# Side-chain substitutions in a minibinder against a DUF86 protein

The target is a DUF86 domain-containing protein from Opitutae, and the sequence used here may represent a single domain. The binding site is mostly helical, with an adjoining loop. Every structure and binding effect below is a computational prediction, with no experimental measurement behind it.

Target sequence: MPRKLEKLVHDARGACDELRTFTRGKTYEDLLEDRGLQLILERLFEVLGEALNRLRNLDEEAFQQITDGHRIIGTRNLLAHGYDVVDHEILWAAVQSSLGHLEKDLERILHT

Starting binder, 77 residues: MRRRRRHLSRREREERRERRRERLEVLIKQYKKMIEELKEESEASGGGDYELEDDLVVLTIQLKFLEKEYKALKKAQ

Predicted starting complex, target first:
Amino acid sequence: MPRKLEKLVHDARGACDELRTFTRGKTYEDLLEDRGLQLILERLFEVLGEALNRLRNLDEEAFQQITDGHRIIGTRNLLAHGYDVVDHEILWAAVQSSLGHLEKDLERILHT
Amino acid sequence: MRRRRRHLSRREREERRERRRERLEVLIKQYKKMIEELKEESEASGGGDYELEDDLVVLTIQLKFLEKEYKALKKAQ
């Protein structure tokens, strides 16, 4: 595996690990009431989406192994464009429905 | 581990569901508007813009989830 690709995969895995750590045992209502958690998730999705976007540009075949890659990159893009009404609902939905698969896909890529 | 929340009464659960339905109606309208605007922008630019494509993918997926939840909440009445 090229060193650039391996670094991007590790950056994405690191963001996933932190997302899981900060959301474990939390509810959507907890997120809405905790501005610190909101900012943490926004930043983590920025890191994650950027890593996946750079991974796609570097190696499209590796990116195709990531089931929800377009969703994650799109989520980061919407945050950057300032769609305030959708940022926390989209972040929470992505954590609940995509994080597990994303973690597995990244692990698989790392061990090929 | 200490419980953080008391048991919700039947009325409190019904109120939460009603608020969720109202939020879903607002969100669904907003997502549809954003998707329509992005599709028009994509057509005007001739397609092939990865950022517009990524944005459309995420909004479309989220809209489908919201509509599914909304339909389920209406049937539970």

Initially, the binder's second helix lies along target residues H70 to L78 and also reaches R56 and I90. Its first helix meets the target between Y83 and I90. Each design is made from, and compared with, the reference, meaning the best design so far.

## Design 1: E53L

Binder E53, in helix 2, has no steady contact with the target. Leucine replaces its acidic group with hydrocarbon.

The E53L variant's predicted binding parallels that of the reference, and the substitution is not kept. The variant cannot be placed confidently on the target, so what the leucine touches is unknown.

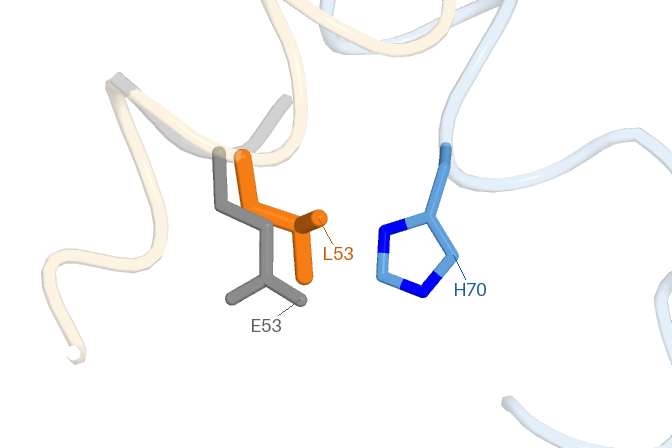
E53L near target H70, with the old side chain in gray, the new one in orange and target residues in blue. The close-ups each come from a single predicted structure, whose polar contacts are dashed; the text goes by what most predictions agree on, which may be fewer bonds.

## Design 2: D54Y

Binder D54, in helix 2, forms a salt bridge with target R56, hydrogen bonds to H70 and rests against I73. Tyrosine is neutral and much larger.

Provided D54Y is present, the binder's hold is expected to loosen, so aspartate stays. No reliable pose emerges. Tyrosine cannot supply the charge that pairs with R56, which is a likely cause.

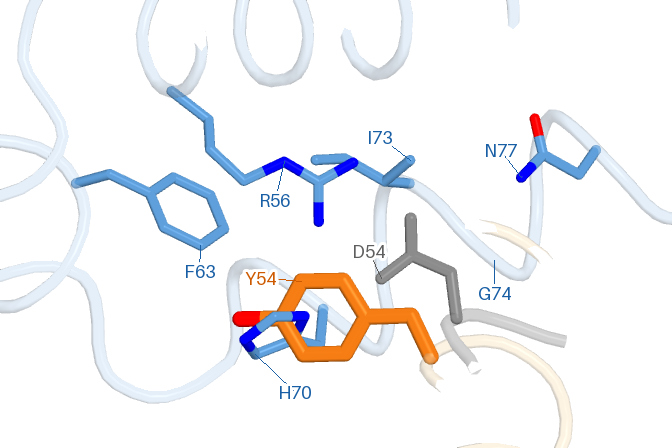
D54Y laid onto the earlier design's pose, among target R56, H70, I73 and N77.

## Design 3: L59V

Binder L59, in helix 2, lies against target L78. Valine is also hydrophobic, but shorter.

L59V seems to leave predicted affinity intact, and the reference is unchanged. Valine still reaches L78, while binder V57 gains contact with target R71 and binder V58 with target I90. The position apparently tolerates a smaller hydrophobe, although the added contacts bring no evident benefit.

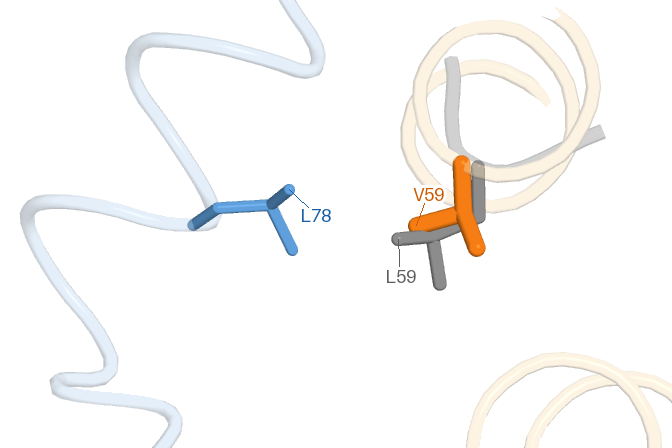
L59V beside target L78.

## Design 4: F65Q

Binder F65, further along helix 2, only grazes target R71. Glutamine exchanges its aromatic ring for a flexible, polar side chain.

The model suggests that F65Q leaves affinity lower than before, so phenylalanine remains. The variant's placement is uncertain, and such a light original contact does little to explain the loss.

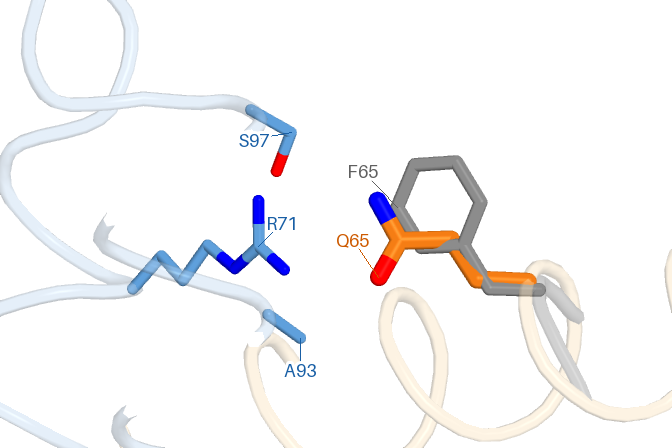
F65Q laid onto the earlier design's pose, near target R71, A93 and S97.

## Design 5: V58N

Binder V58, in helix 2, nestles among target R71, G74, T75 and L78. Asparagine is broadly similar in size but polar.

With V58N, predicted affinity falls, and the substitution is dropped. There is no trustworthy pose to inspect. Since glycine has no side chain, target G74 probably leaves a shallow hollow that valine fills well. An amide there would give up water without necessarily finding new hydrogen bonds.

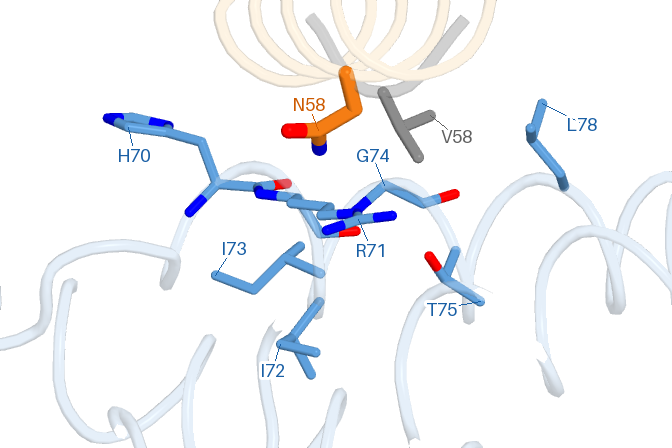
V58N laid onto the earlier design's pose, among target R71, G74, T75 and L78.

## Design 6: D55N

Binder D55, in helix 2, hydrogen bonds to target N77. Asparagine keeps nearly the same shape without the negative charge.

Carrying D55N, the binder is predicted to bind better, and this design becomes the reference. N55 retains the hydrogen bond to N77, so the contacts alone do not explain the gain. A neutral amide may be cheaper to shield from water than a carboxylate that has no salt-bridge partner on the target.

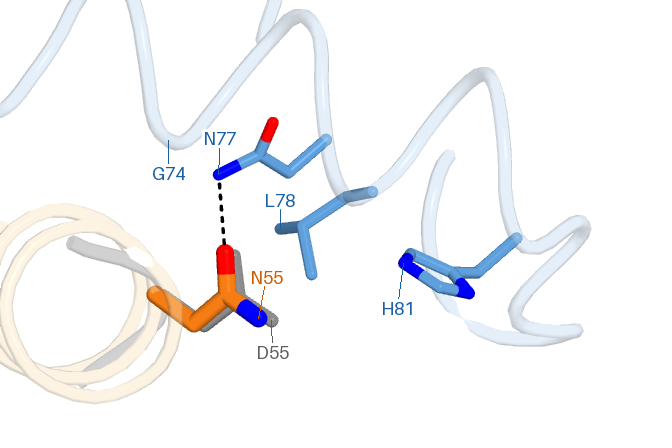
D55N beside target G74, N77, L78 and H81.

## Design 7: E12R

Binder E12, in helix 1, makes no lasting contact with the target. Arginine reverses its charge.

The E12R variant's computed binding matches that of the reference, which remains the D55N design. R12 finds no steady partner either, so its charge probably matters little to the interface.

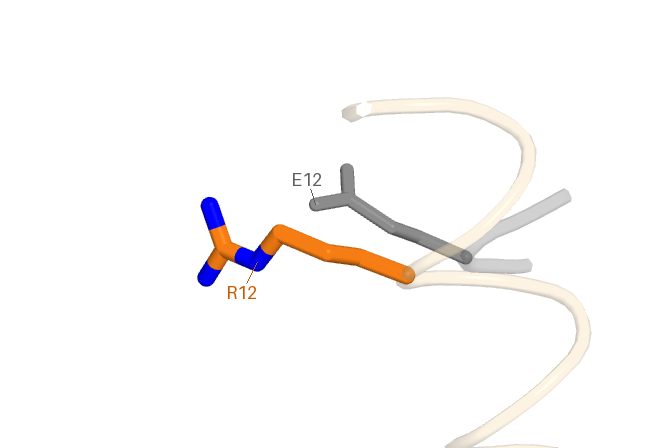
E12R, with no target residue close enough to be drawn.

## Design 8: D54K

Binder D54 pairs with target R56 and also contacts H70 and I73. Lysine puts a long, positively charged side chain in its place.

With D54K present, the predicted hold loosens greatly, and aspartate is retained. The model settles on no dependable pose. In the reference arrangement, lysine would both break the salt bridge and bring a like charge toward R56, a plausible reason for so large a loss.

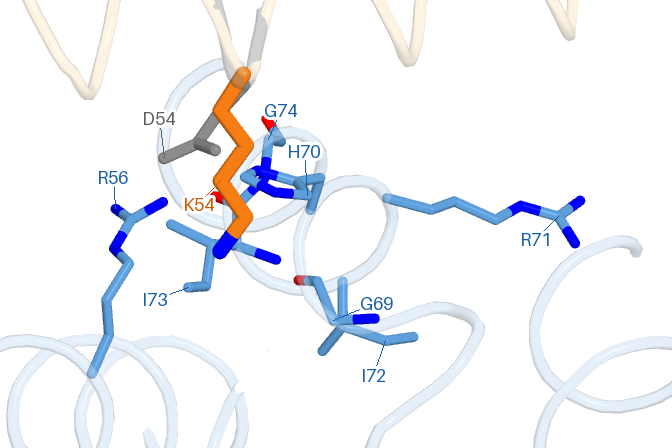
D54K laid onto the earlier design's pose, near target R56, H70, R71 and I73.

## Design 9: V57Y

Binder V57, in helix 2, sits against target H70. Tyrosine introduces a large aromatic ring.

V57Y appears to diminish predicted affinity sharply and is set aside. The variant has no well-defined placement. If the helix lies close to the target here, the ring may not fit without displacing neighboring contacts.

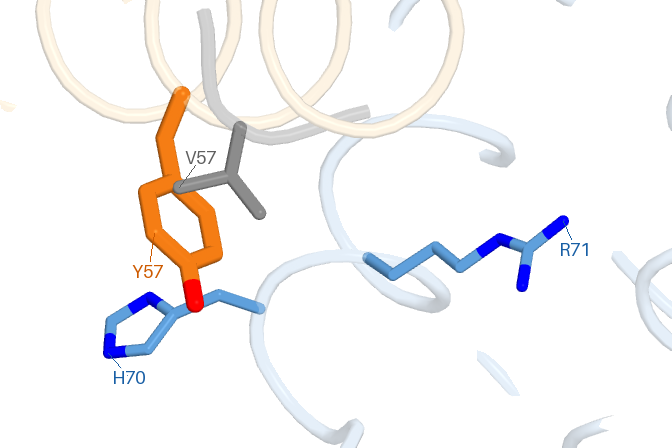
V57Y beside target H70 and R71.

## Design 10: R4E

Binder R4, in the N-terminal loop, has no steady target partner. Glutamate turns a positive charge into a negative one.

The model suggests that R4E leaves affinity where it was, so the reference stands. E4 likewise stays out of contact, consistent with a tail that contributes little to recognition.

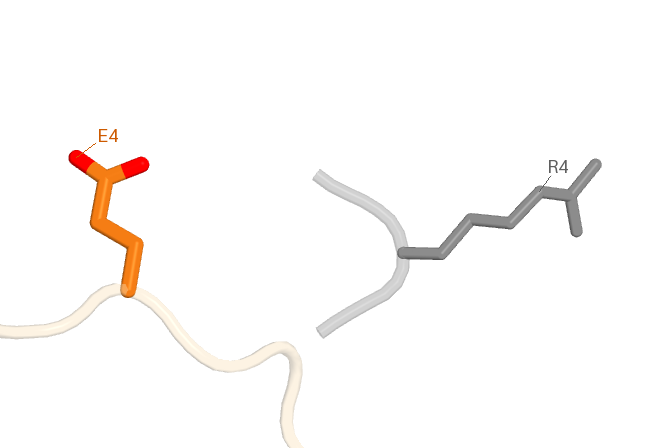
R4E with the old binder laid onto the new pose and no target residue near enough to draw.

## Design 11: Q30R

Binder Q30, in helix 1, brushes V85 in the target's loop. Arginine is longer and positively charged.

With Q30R, computed affinity stays about the same, and glutamine is kept. R30 lightly touches target D84 instead. The charges are complementary, but no salt bridge appears, which may be why the substitution adds nothing.

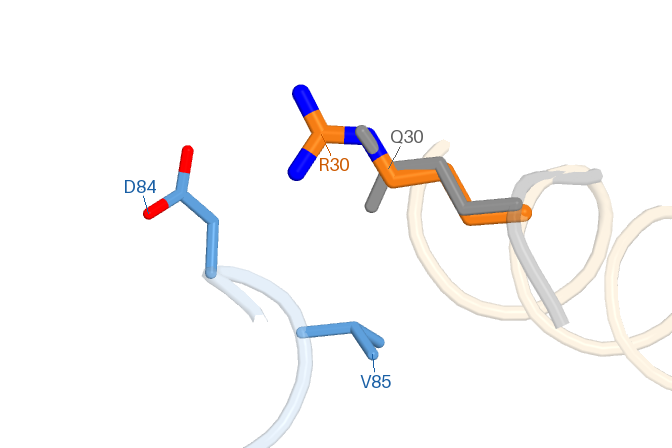
Q30R near target D84 and V85.

## Design 12: R2V

Binder R2, in the N-terminal loop, does not steadily engage the target. Valine makes it small and nonpolar.

Carrying R2V, the binder is expected to bind like the reference, and the substitution is not adopted. V2 also lacks a lasting contact, so this position too seems to lie outside the interface.

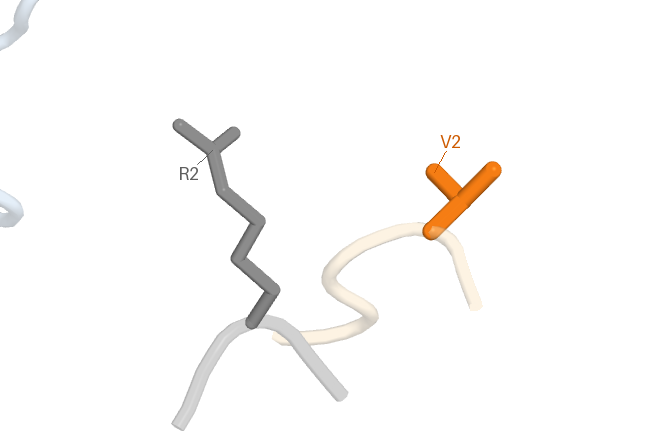
R2V with the old binder laid onto the new pose and no target residue within drawing distance.

## Design 13: D54L

Binder D54 makes polar contacts with target R56 and H70, next to the nonpolar I73. Leucine has a similar branching pattern but is purely hydrophobic.

The D54L variant's predicted binding falls far short of the reference, and it is discarded. Its pose is unresolved. Aromatic, basic and aliphatic replacements have now all lowered predicted affinity, suggesting that the carboxylate's interactions with R56 and H70 matter more than any packing against I73.

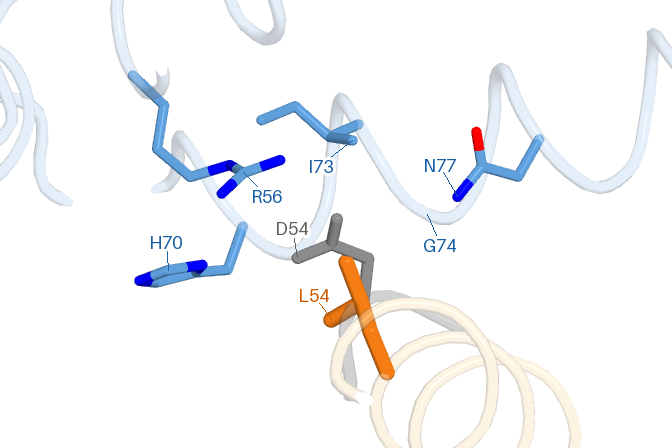
D54L among target R56, H70, I73, G74 and N77.

## Design 14: E69Y

Binder E69, in helix 2, lies close to another negative charge, target E89. Tyrosine removes the binder's charge and adds bulk.

Provided E69Y is present, the hold is predicted to weaken, so glutamate stays. No convincing pose is available, and the contacts do not explain the result. Any relief of repulsion may be outweighed by the cost of accommodating the ring.

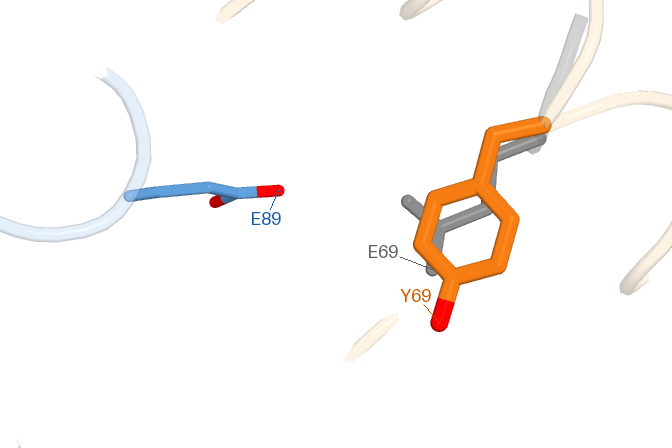
E69Y laid onto the earlier design's pose, near target E89.

## Design 15: Q62N

Binder Q62, in helix 2, rests against target I90. Asparagine keeps the amide but is shorter by one methylene group.

Q62N seems to enhance predicted affinity greatly, and the design carrying both D55N and Q62N becomes the reference. N62 still touches I90, and the new contacts appear in helix 1. Binder R23 hydrogen bonds to the backbone of target D84, binder Y31 to the backbone of target V85, and binder L27 meets the V85 side chain.

The shorter residue may let the binder settle so that helix 1 engages the target's loop more fully. A substitution can thus change contacts well beyond its own position.

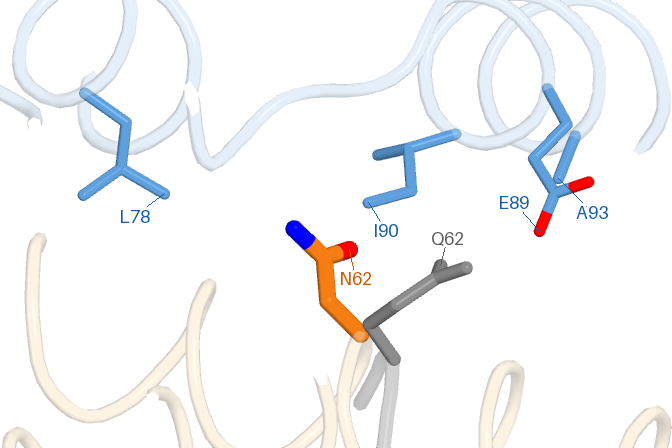
Q62N among target L78, E89, I90 and A93.

## Design 16: R16M

Binder R16, in helix 1, forms a salt bridge with target E29. Methionine is also long, but uncharged.

The model suggests that R16M leaves affinity essentially unchanged, and the reference keeps its arginine. M16 has no steady target contact. The lost salt bridge probably contributes little, as is common for ion pairs exposed to water at the edge of an interface.

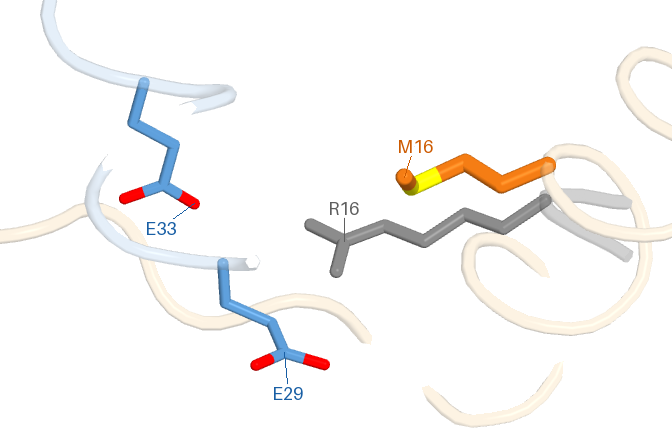
R16M near target E29 and E33.

## Design 17: V58A

Binder V58 fits against target R71, G74, T75 and L78. Alanine stays nonpolar but trims the side chain to a methyl group.

With V58A, predicted affinity falls steeply, so valine remains. A58 touches R71 and G74 but no longer reaches T75 or L78. The salt bridge from binder R23 to target D87 disappears, as does the hydrogen bond from binder E53 to target H70.

Binder N62 gains a hydrogen bond to target R71, and binder F65 gains contact with target R71 and S97, but these evidently do not compensate. Together with V58N, this suggests that the position needs both nonpolar character and enough volume.

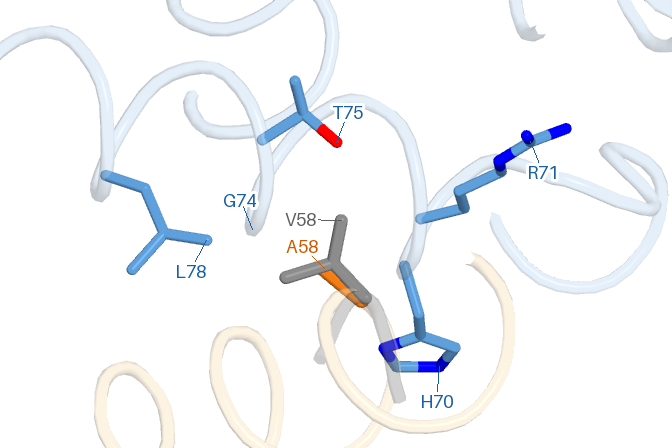
V58A among target H70, R71, G74, T75 and L78.

## Design 18: F65W

In the current reference, binder F65 lies against target E89, I90 and A93. Tryptophan offers a larger aromatic surface.

Carrying F65W, the binder is predicted to bind far worse, and phenylalanine is kept. W65 touches the same residues, so its contacts do not account for the loss. Since glutamine also lowered predicted affinity, the position may favor phenylalanine's particular size and lack of polar groups.

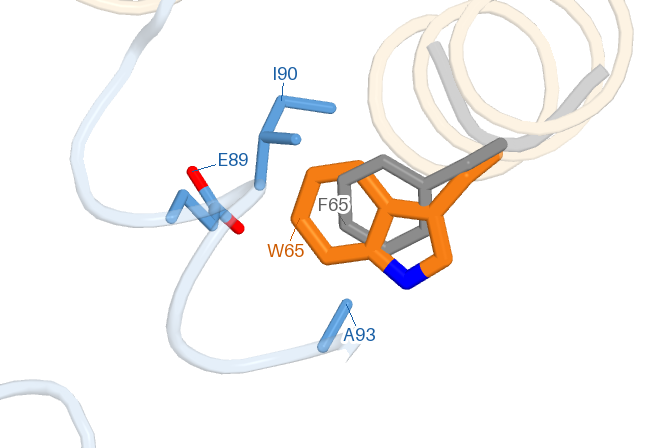
F65W beside target E89, I90 and A93.

## The resulting binder

The best design overall carries D55N and Q62N. It is predicted to bind far better than the starting binder, and its interface is modelled with confidence.

Final sequence: MRRRRRHLSRREREERRERRRERLEVLIKQYKKMIEELKEESEASGGGDYELEDNLVVLTINLKFLEKEYKALKKAQ

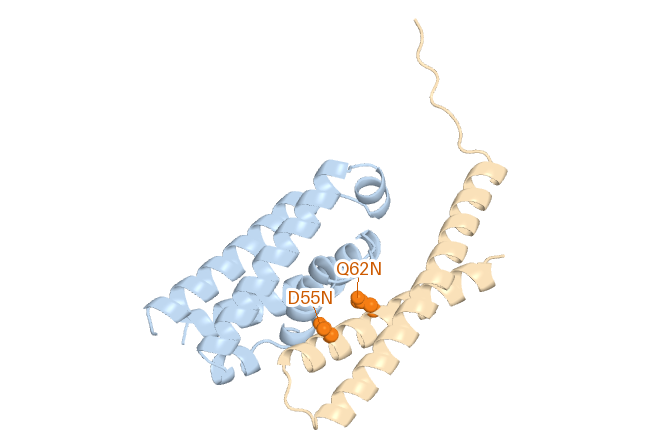
The whole final complex, with the target in pale blue, the binder in pale orange and the side chains that differ from the start as orange spheres.

## What this target wants from a binder

The predictions favor an interface carried mainly by the binder's second helix. They favor aspartate at binder position 54, facing target R56 and H70, and valine at 58, fitted over target G74 between R71, T75 and L78. Valine is preferred to tyrosine at 57, and phenylalanine at 65 suits the surface formed by target E89, I90 and A93. Either leucine or valine serves at 59, against target L78.

Short, neutral amides are favored at binder position 55, bonding to target N77, and at 62, beside target I90. In the best model, binder R23, L27, Y31 and M34 also hold the target's loop at D84, V85 and D87, although their individual contributions are untested. The substitutions at binder positions 2, 4, 12, 16, 30 and 53 make little predicted difference.

The predictions argue against removing the negative charge at binder position 54, making 58 smaller or polar, placing tyrosine at 57 or 69, and exchanging F65 for glutamine or tryptophan.